The target is an HMG box domain-containing protein: MDMNTKREVDNFVSHLENPVIFPGIFQLDINSYIRPLQHKINIKQTNRKQFTAYDLLKKRVTEEGRIINVTNGYVISQSTNKIWQNMSFDQKNVFVDYAREIRSSIRN

The starting binder is a nanobody, numbered sequentially along its chain: QLQLVESGGGLVQAGGSMRLSCAASGTFVIKSMGWHRQAPGKQRELVAKIRPGSTDYDDSVKGRFTISRDNTKNTVYLQMNSLKVEDTAVYYCAAINVLPGPRDYWGQGTQVTVSS

Computed backbone of the complex, before any changes:
Amino acid sequence: MDMNTKREVDNFVSHLENPVIFPGIFQLDINSYIRPLQHKINIKQTNRKQFTAYDLLKKRVTEEGRIINVTNGYVISQSTNKIWQNMSFDQKNVFVDYAREIRSSIRN
Amino acid sequence: QLQLVESGGGLVQAGGSMRLSCAASGTFVIKSMGWHRQAPGKQRELVAKIRPGSTDYDDSVKGRFTISRDNTKNTVYLQMNSLKVEDTAVYYCAAINVLPGPRDYWGQGTQVTVSS
């Protein structure tokens, strides 16, 4: 593993877990996911079953990364994994419940 | 810190309707919100609970009460129809927070009195 990349992941995870930042990771506007996801399904780029709680968390992590110019795809994915692993059952369920709601709002 | 503010209680005749509201404010991430009630001499009991994609009701209120949430205002509602004398209780809003700190939060309670 590249040591600079490992450092970037560790730094970004620390940023995301900051008490000022961390609550915002759970702020989900489900309507912002429904319309784009419905479009992708309509044009066969994805399907309803492929959308998961992890995808929602990764989107929020990606958005937070853009704010501080963290855009490397590997850094985003590894940071998302670490954040997910650190979450409590109740915290994970916020994303699980929203993913279920989004999927139920989508046609085929 | 999460704060819950209830409104909408009062006196209503049996067969009537009433709507309770509970607004959440402060810094929070809420897993679920709901309503509990406590009748005189009884334990506080769950009435209705809402979370993304799921609602749960006590059997005694199914078909008569509807819980809903306005995401833009962080407000939960309990629409109570076909009210009965046995629905008389203090109704409490509750929320489960997932950020560090207390998990369970309660409102002050609002009295609902159903007269025959």

All structures and binding outcomes here are computed predictions, not laboratory measurements.

Problem: How does the starting nanobody, the first baseline, respond to Pro52→Val/Gly53→Ala in CDR2 together with Asn97→Asp/Arg103→Ile in CDR3?

Solution: Computed binding goes down. In the baseline, Pro52 rests on target Asp97 and Tyr98, Gly53 grazes target Glu101, and Arg103 forms a salt bridge with target Asp90, while binder Asn97 has no steady partner. Isoleucine cannot keep that bridge, but the variant has no reliable pose and no single substitution can be blamed.

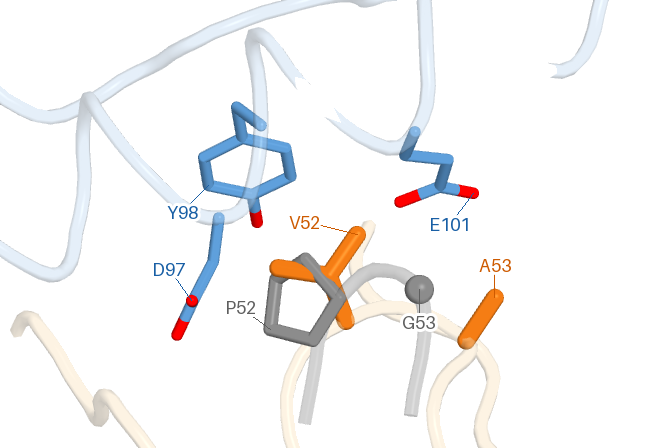
Pro52→Val/Gly53→Ala is overlaid on the baseline pose, with old side chains gray, new ones orange, and target Asp97, Tyr98 and Glu101 blue. Throughout, dashed lines are the polar contacts of just the one model drawn; some don't hold up in repeat predictions, and the text doesn't count them.

Problem: What does Lys31→His do in the binder's CDR1?

Solution: Predicted binding is about level. Lysine lies against target Asp90 and pairs with its charge, whereas histidine contacts target Asn93 and Val94 and hydrogen bonds to target Asp97. The new interactions may roughly repay the lost ones. The baseline stays.

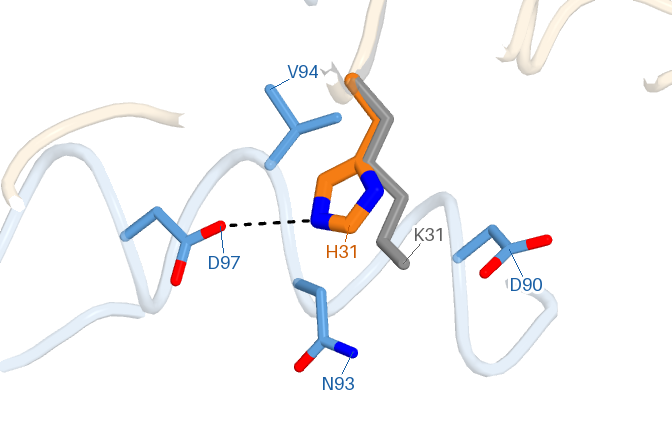
Lys31→His is shown with target Asp90, Asn93, Val94 and Asp97.

Problem: What follows from Leu99→Asn in the binder's CDR3?

Solution: The result is a predicted loss. Leucine sits against target Phe22 and Pro23, both nonpolar. Asparagine is similar in size, but its amide prefers water or hydrogen-bond partners and probably suits this patch poorly. The variant cannot be placed with confidence.

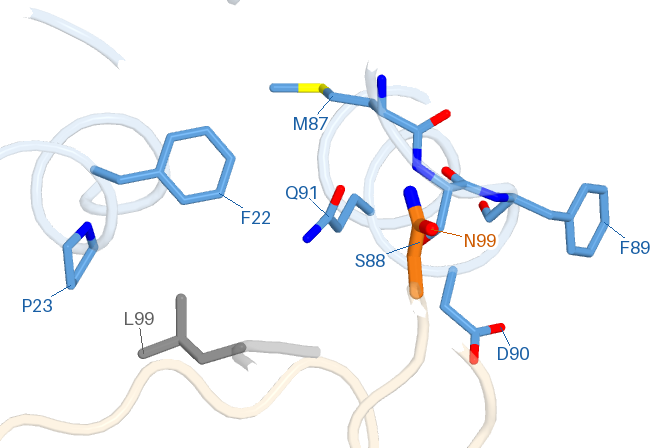
Leu99→Asn is overlaid on the baseline pose near target Phe22, Pro23 and Gln91.

Problem: How does the binder fare with Val98→Tyr, next door in CDR3?

Solution: Computed binding falls. Valine fits against target Asp90, Gln91 and Val94, with a backbone hydrogen bond to Gln91. A large aromatic ring may crowd this close approach, though no dependable pose is available to show it.

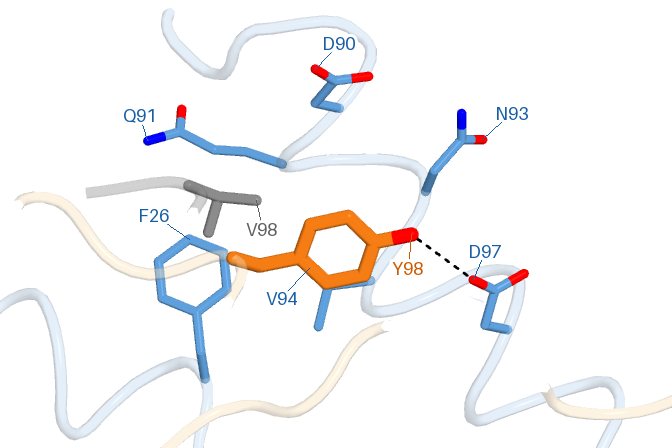
Val98→Tyr appears among target Phe26, Asp90, Gln91 and Val94.

Problem: What happens when Val29→Phe/Arg51→Lys/Gly53→His/Val98→Thr alters all three binder loops?

Solution: This variant brings a predicted loss. In the baseline, Val29 touches target Pro23 and Phe26, and Arg51 forms a salt bridge with target Asp97 despite the like charge of target Arg100 nearby. The substitutions add bulk at 29 and 53, reshape the charge at 51 and make 98 more polar. With the new pose uncertain, any could be responsible.

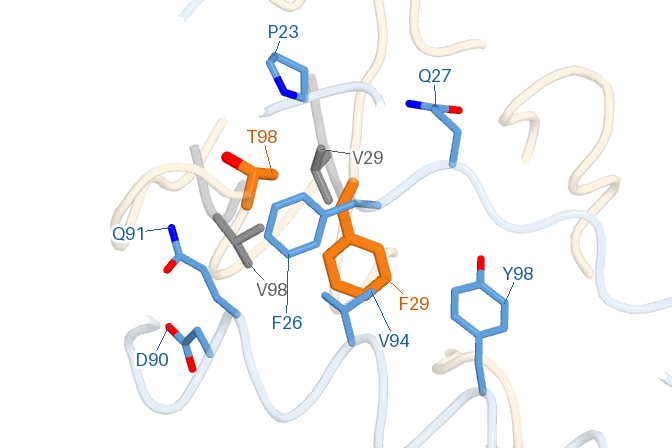
Val29→Phe/Val98→Thr is overlaid on the baseline pose beside target Pro23, Phe26, Gln91 and Val94.

Problem: What is the effect of Val29→Ile alone in CDR1?

Solution: Computed binding goes down, and no clear pose emerges. Isoleucine keeps valine's branched, nonpolar character and adds just one carbon. The contact with target Pro23 and Phe26 may leave little spare room, which would also fit the result for the variant containing Phe29.

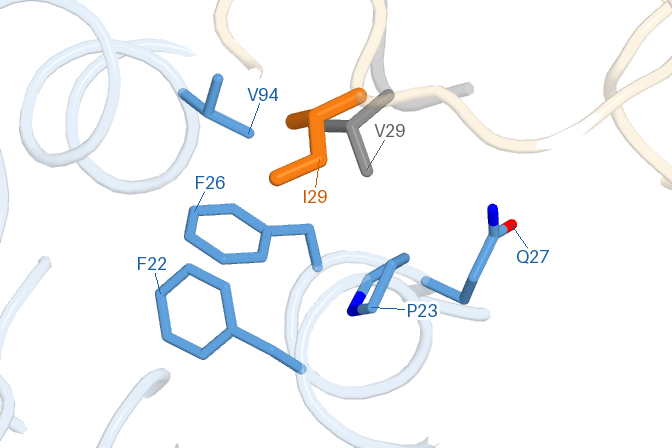
Val29→Ile is shown with target Phe22, Pro23, Phe26 and Gln27.

Problem: Which way does Pro52→Lys in CDR2 move the prediction?

Solution: It gives a predicted loss. Proline rests on target Asp97 and Tyr98, and although target Asp97 and Glu101 offer negative charges, the lysine variant finds no convincing placement. A long, flexible side chain may be a poor replacement for compact packing.

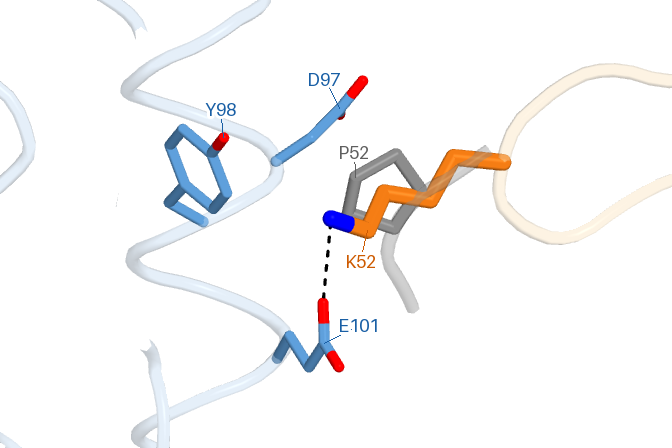
Pro52→Lys appears beside target Asp97, Tyr98 and Glu101.

Problem: What comes of Lys31→Pro/Pro52→Ala/Asp56→Asn/Arg103→Glu, spread over the binder's three loops?

Solution: Computed binding drops. Both binder partners in salt bridges to target Asp90 disappear, and Glu103 could repel it. Alanine also offers less surface than Pro52, while Asp56 has no steady contact to lose. The pose is unresolved, and these effects cannot be separated.

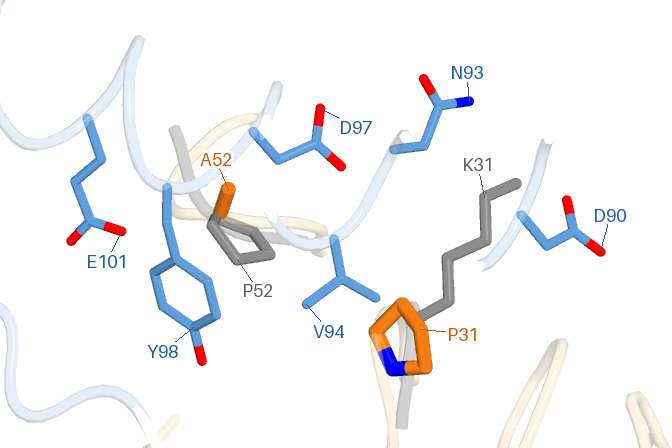
Lys31→Pro/Pro52→Ala is overlaid on the baseline pose with target Asp90, Val94, Asp97 and Tyr98.

Problem: How does the binder respond to Lys31→Leu/Pro52→Val/Asn97→Asp/Arg103→Thr?

Solution: A predicted loss follows, with no trustworthy pose. The binder again gives up both positive partners of target Asp90, and it adds a negative charge. That shift may suit an acidic site poorly, though it says little about each substitution. The starting design remains the baseline.

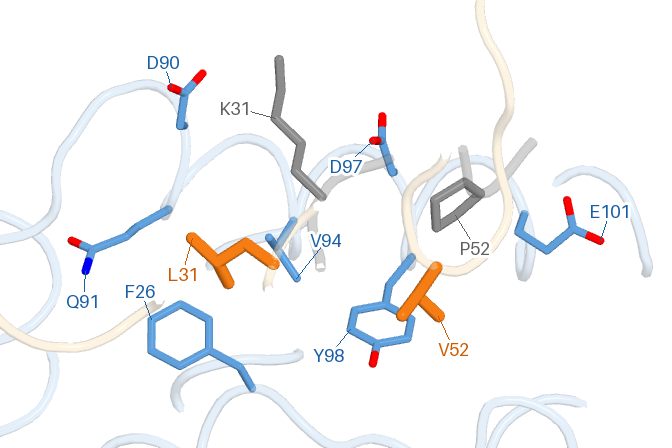
Lys31→Leu/Pro52→Val is shown with target Asp90, Val94, Asp97 and Tyr98.

Problem: What does Lys31→Leu in CDR1 do by itself?

Solution: Computed binding goes up, and this variant becomes the baseline. Leucine gives up the salt bridge but still touches target Asp90 and now reaches target Asn93 and Val94. Binder Arg51 stops packing against target Asp97, though their charge pairing survives. Histidine also reaches Asn93 and Val94 without a predicted gain, so leucine's nonpolar character or shape probably matters.

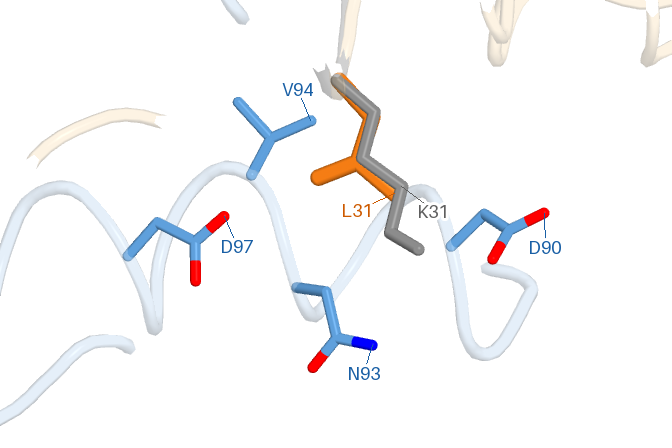
Lys31→Leu appears with target Asp90, Asn93, Val94 and Asp97.

Problem: With Leu31 in place, what is the effect of Pro100→Tyr in the binder's CDR3?

Solution: The predicted loss is large. Proline has no steady target contact and the variant has no reliable pose, so contacts do not explain it. Proline may help shape the loop bearing Val98 and Leu99, at least in this baseline.

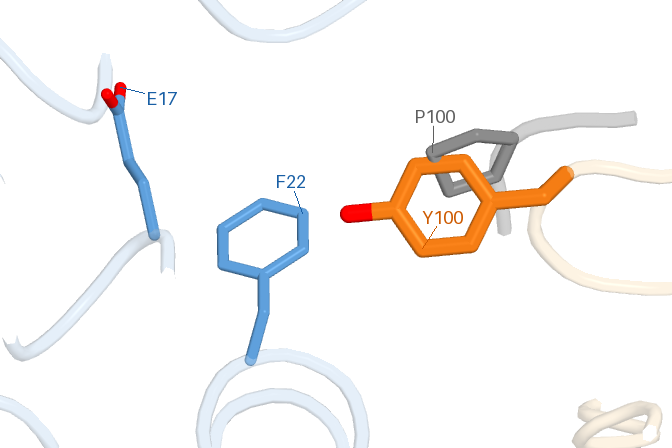
Pro100→Tyr is shown near target Glu17 and Phe22.

Problem: What happens with Arg103→Thr alone in CDR3?

Solution: Computed binding falls steeply, leaving the pose uncertain. Since Lys31 is gone, Arg103 supplies the remaining salt bridge to target Asp90. Short, neutral threonine cannot replace it, which plausibly costs this baseline an anchor.

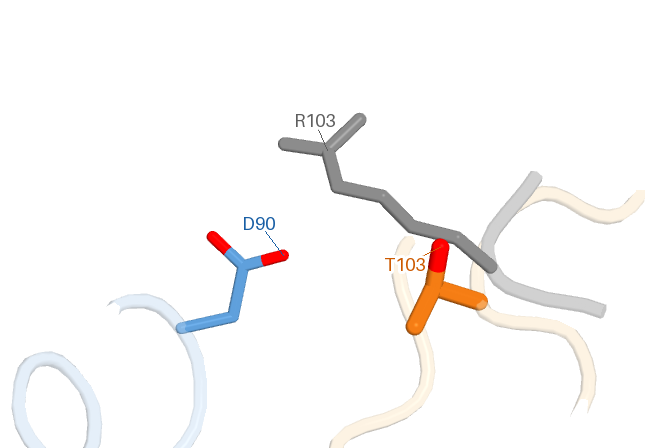
Arg103→Thr is overlaid on the baseline pose beside target Asp90.

Problem: How does Arg103→Ile fare at the same binder position?

Solution: It too gives a large predicted loss, with no secure placement. Nonpolar isoleucine cannot pair with target Asp90 any more than threonine can, suggesting that this baseline relies on arginine's charge or reach.

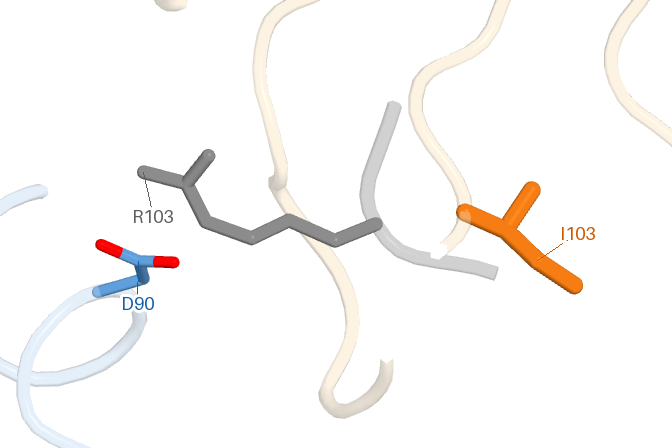
Arg103→Ile is overlaid on the baseline pose next to target Asp90.

Problem: What does Ser54→Lys do in the binder's CDR2?

Solution: Computed binding is essentially unchanged, and the substitution is not kept. Serine has no steady partner, and lysine only brushes target Arg100. The position seems too peripheral for the like charges to matter much.

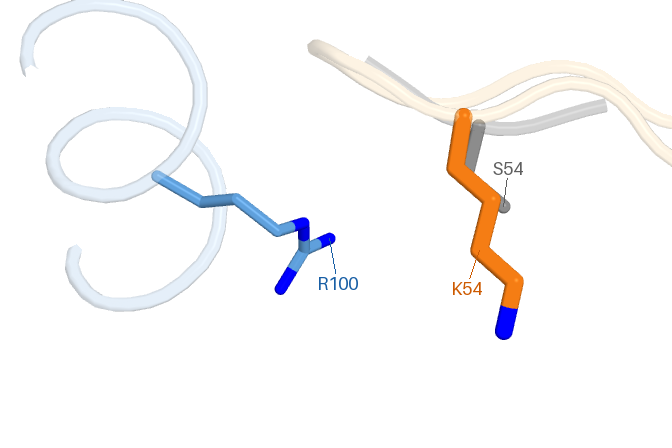
Ser54→Lys is shown with target Arg100.

Problem: What results from Leu31→Lys/Arg51→Ser/Pro52→Ser/Thr55→Ala in CDR1 and CDR2?

Solution: Computed binding goes down sharply. The variant undoes the favorable Leu31, removes Arg51's salt bridge to target Asp97, and replaces the proline resting on that same aspartate. Thr55 has no steady contact. Several losses may add up, but no dependable pose shows what remains.

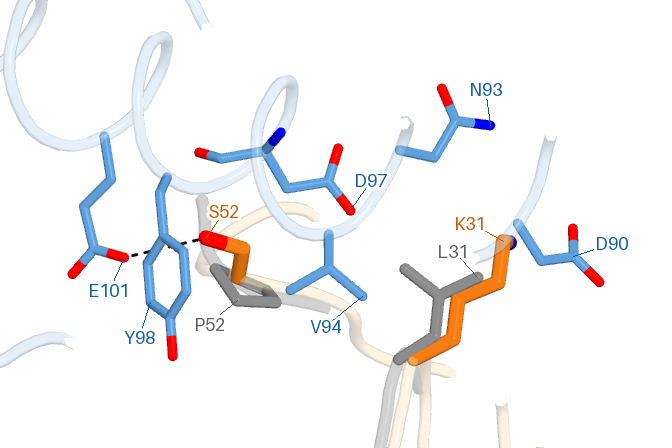
Leu31→Lys/Pro52→Ser appears with target Asp90, Asn93, Val94, Asp97 and Tyr98.

Problem: How does the baseline respond to Pro52→Val/Pro100→Tyr/Arg103→Ile/Asp104→Glu in CDR2 and CDR3?

Solution: The result is a predicted gain, and all four substitutions enter the baseline. Where Pro52 touches only target Asp97 in the Leu31 design, valine meets target Asp97, Tyr98 and Glu101. Binder Tyr100 grazes target Pro19, Ile103 loses the salt bridge, and position 104 has no steady contact before or after. Binder Leu99 gains a backbone hydrogen bond to target Gln91, while Val98 leaves target Val94.

Tyr100 and Ile103 each cause a large predicted loss alone, so the effects depend on context. Broader packing at 52 and a resettled CDR3 may compensate. Yet Val52 also occurs in earlier losing variants, once with Ile103, and no substitution can take the credit.

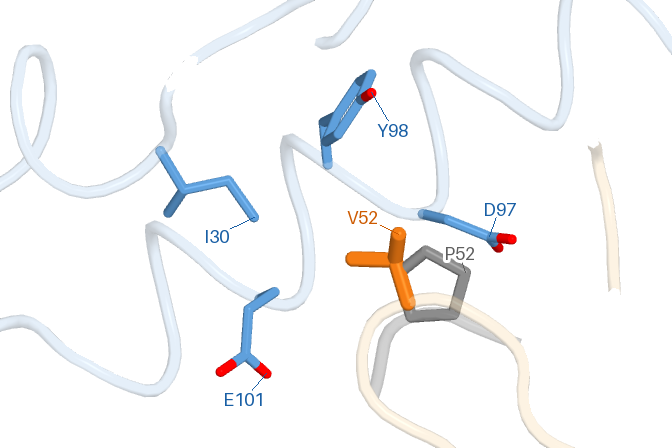
Pro52→Val is shown with target Ile30, Asp97, Tyr98 and Glu101.

Problem: What is the effect of Thr55→Ala alone in this baseline's CDR2?

Solution: Computed binding rises, and the substitution is kept. Neither threonine nor alanine makes steady contact with the target, so contacts offer no explanation. An indirect effect on loop shape is possible.

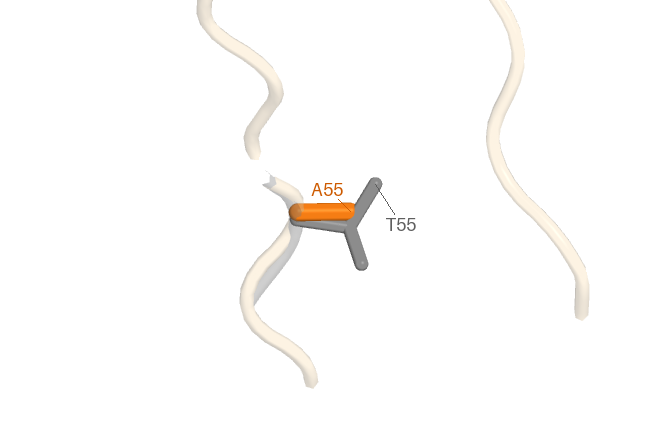
Thr55→Ala is shown with no target residue close enough to draw.

The best design carries Lys31→Leu/Pro52→Val/Thr55→Ala/Pro100→Tyr/Arg103→Ile/Asp104→Glu. It shows a large predicted gain over the start, with moderate confidence in the modelled interface.

Its sequence is: QLQLVESGGGLVQAGGSMRLSCAASGTFVILSMGWHRQAPGKQRELVAKIRVGSADYDDSVKGRFTISRDNTKNTVYLQMNSLKVEDTAVYYCAAINVLYGPIEYWGQGTQVTVSS

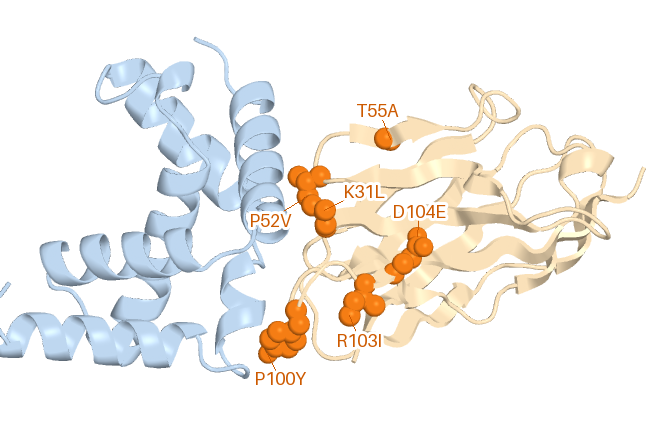
The final complex has the target in pale blue, the binder in pale orange, and side chains that differ from the start as orange spheres.

Against this target, the predictions favor modestly sized nonpolar side chains supported by a few polar links. Binder Val29 and Leu99 cover the target's Phe22, Pro23 and Phe26 patch. Along the target's helical surface, binder Leu31 meets Asn93 and Val94, binder Val98 meets Asp90 and Gln91, and binder Val52 meets Asp97, Tyr98 and Glu101. The polar links are Arg51's salt bridge to target Asp97, backbone hydrogen bonds from binder Val98 and Leu99 to target Gln91, and a hydrogen bond from framework Asn74 to target Gln27. Away from these contacts, alanine is favored over threonine at binder position 55.

In the binder, the predictions argue against extra bulk at 29 or 98, a polar amide at 99, and lysine at 52. They also disfavor the isolated replacements tried at Pro100 and Arg103. Tyr100 and Ile103 yield a predicted gain only in combination with Val52 and Glu104, so those four are best carried forward as a set.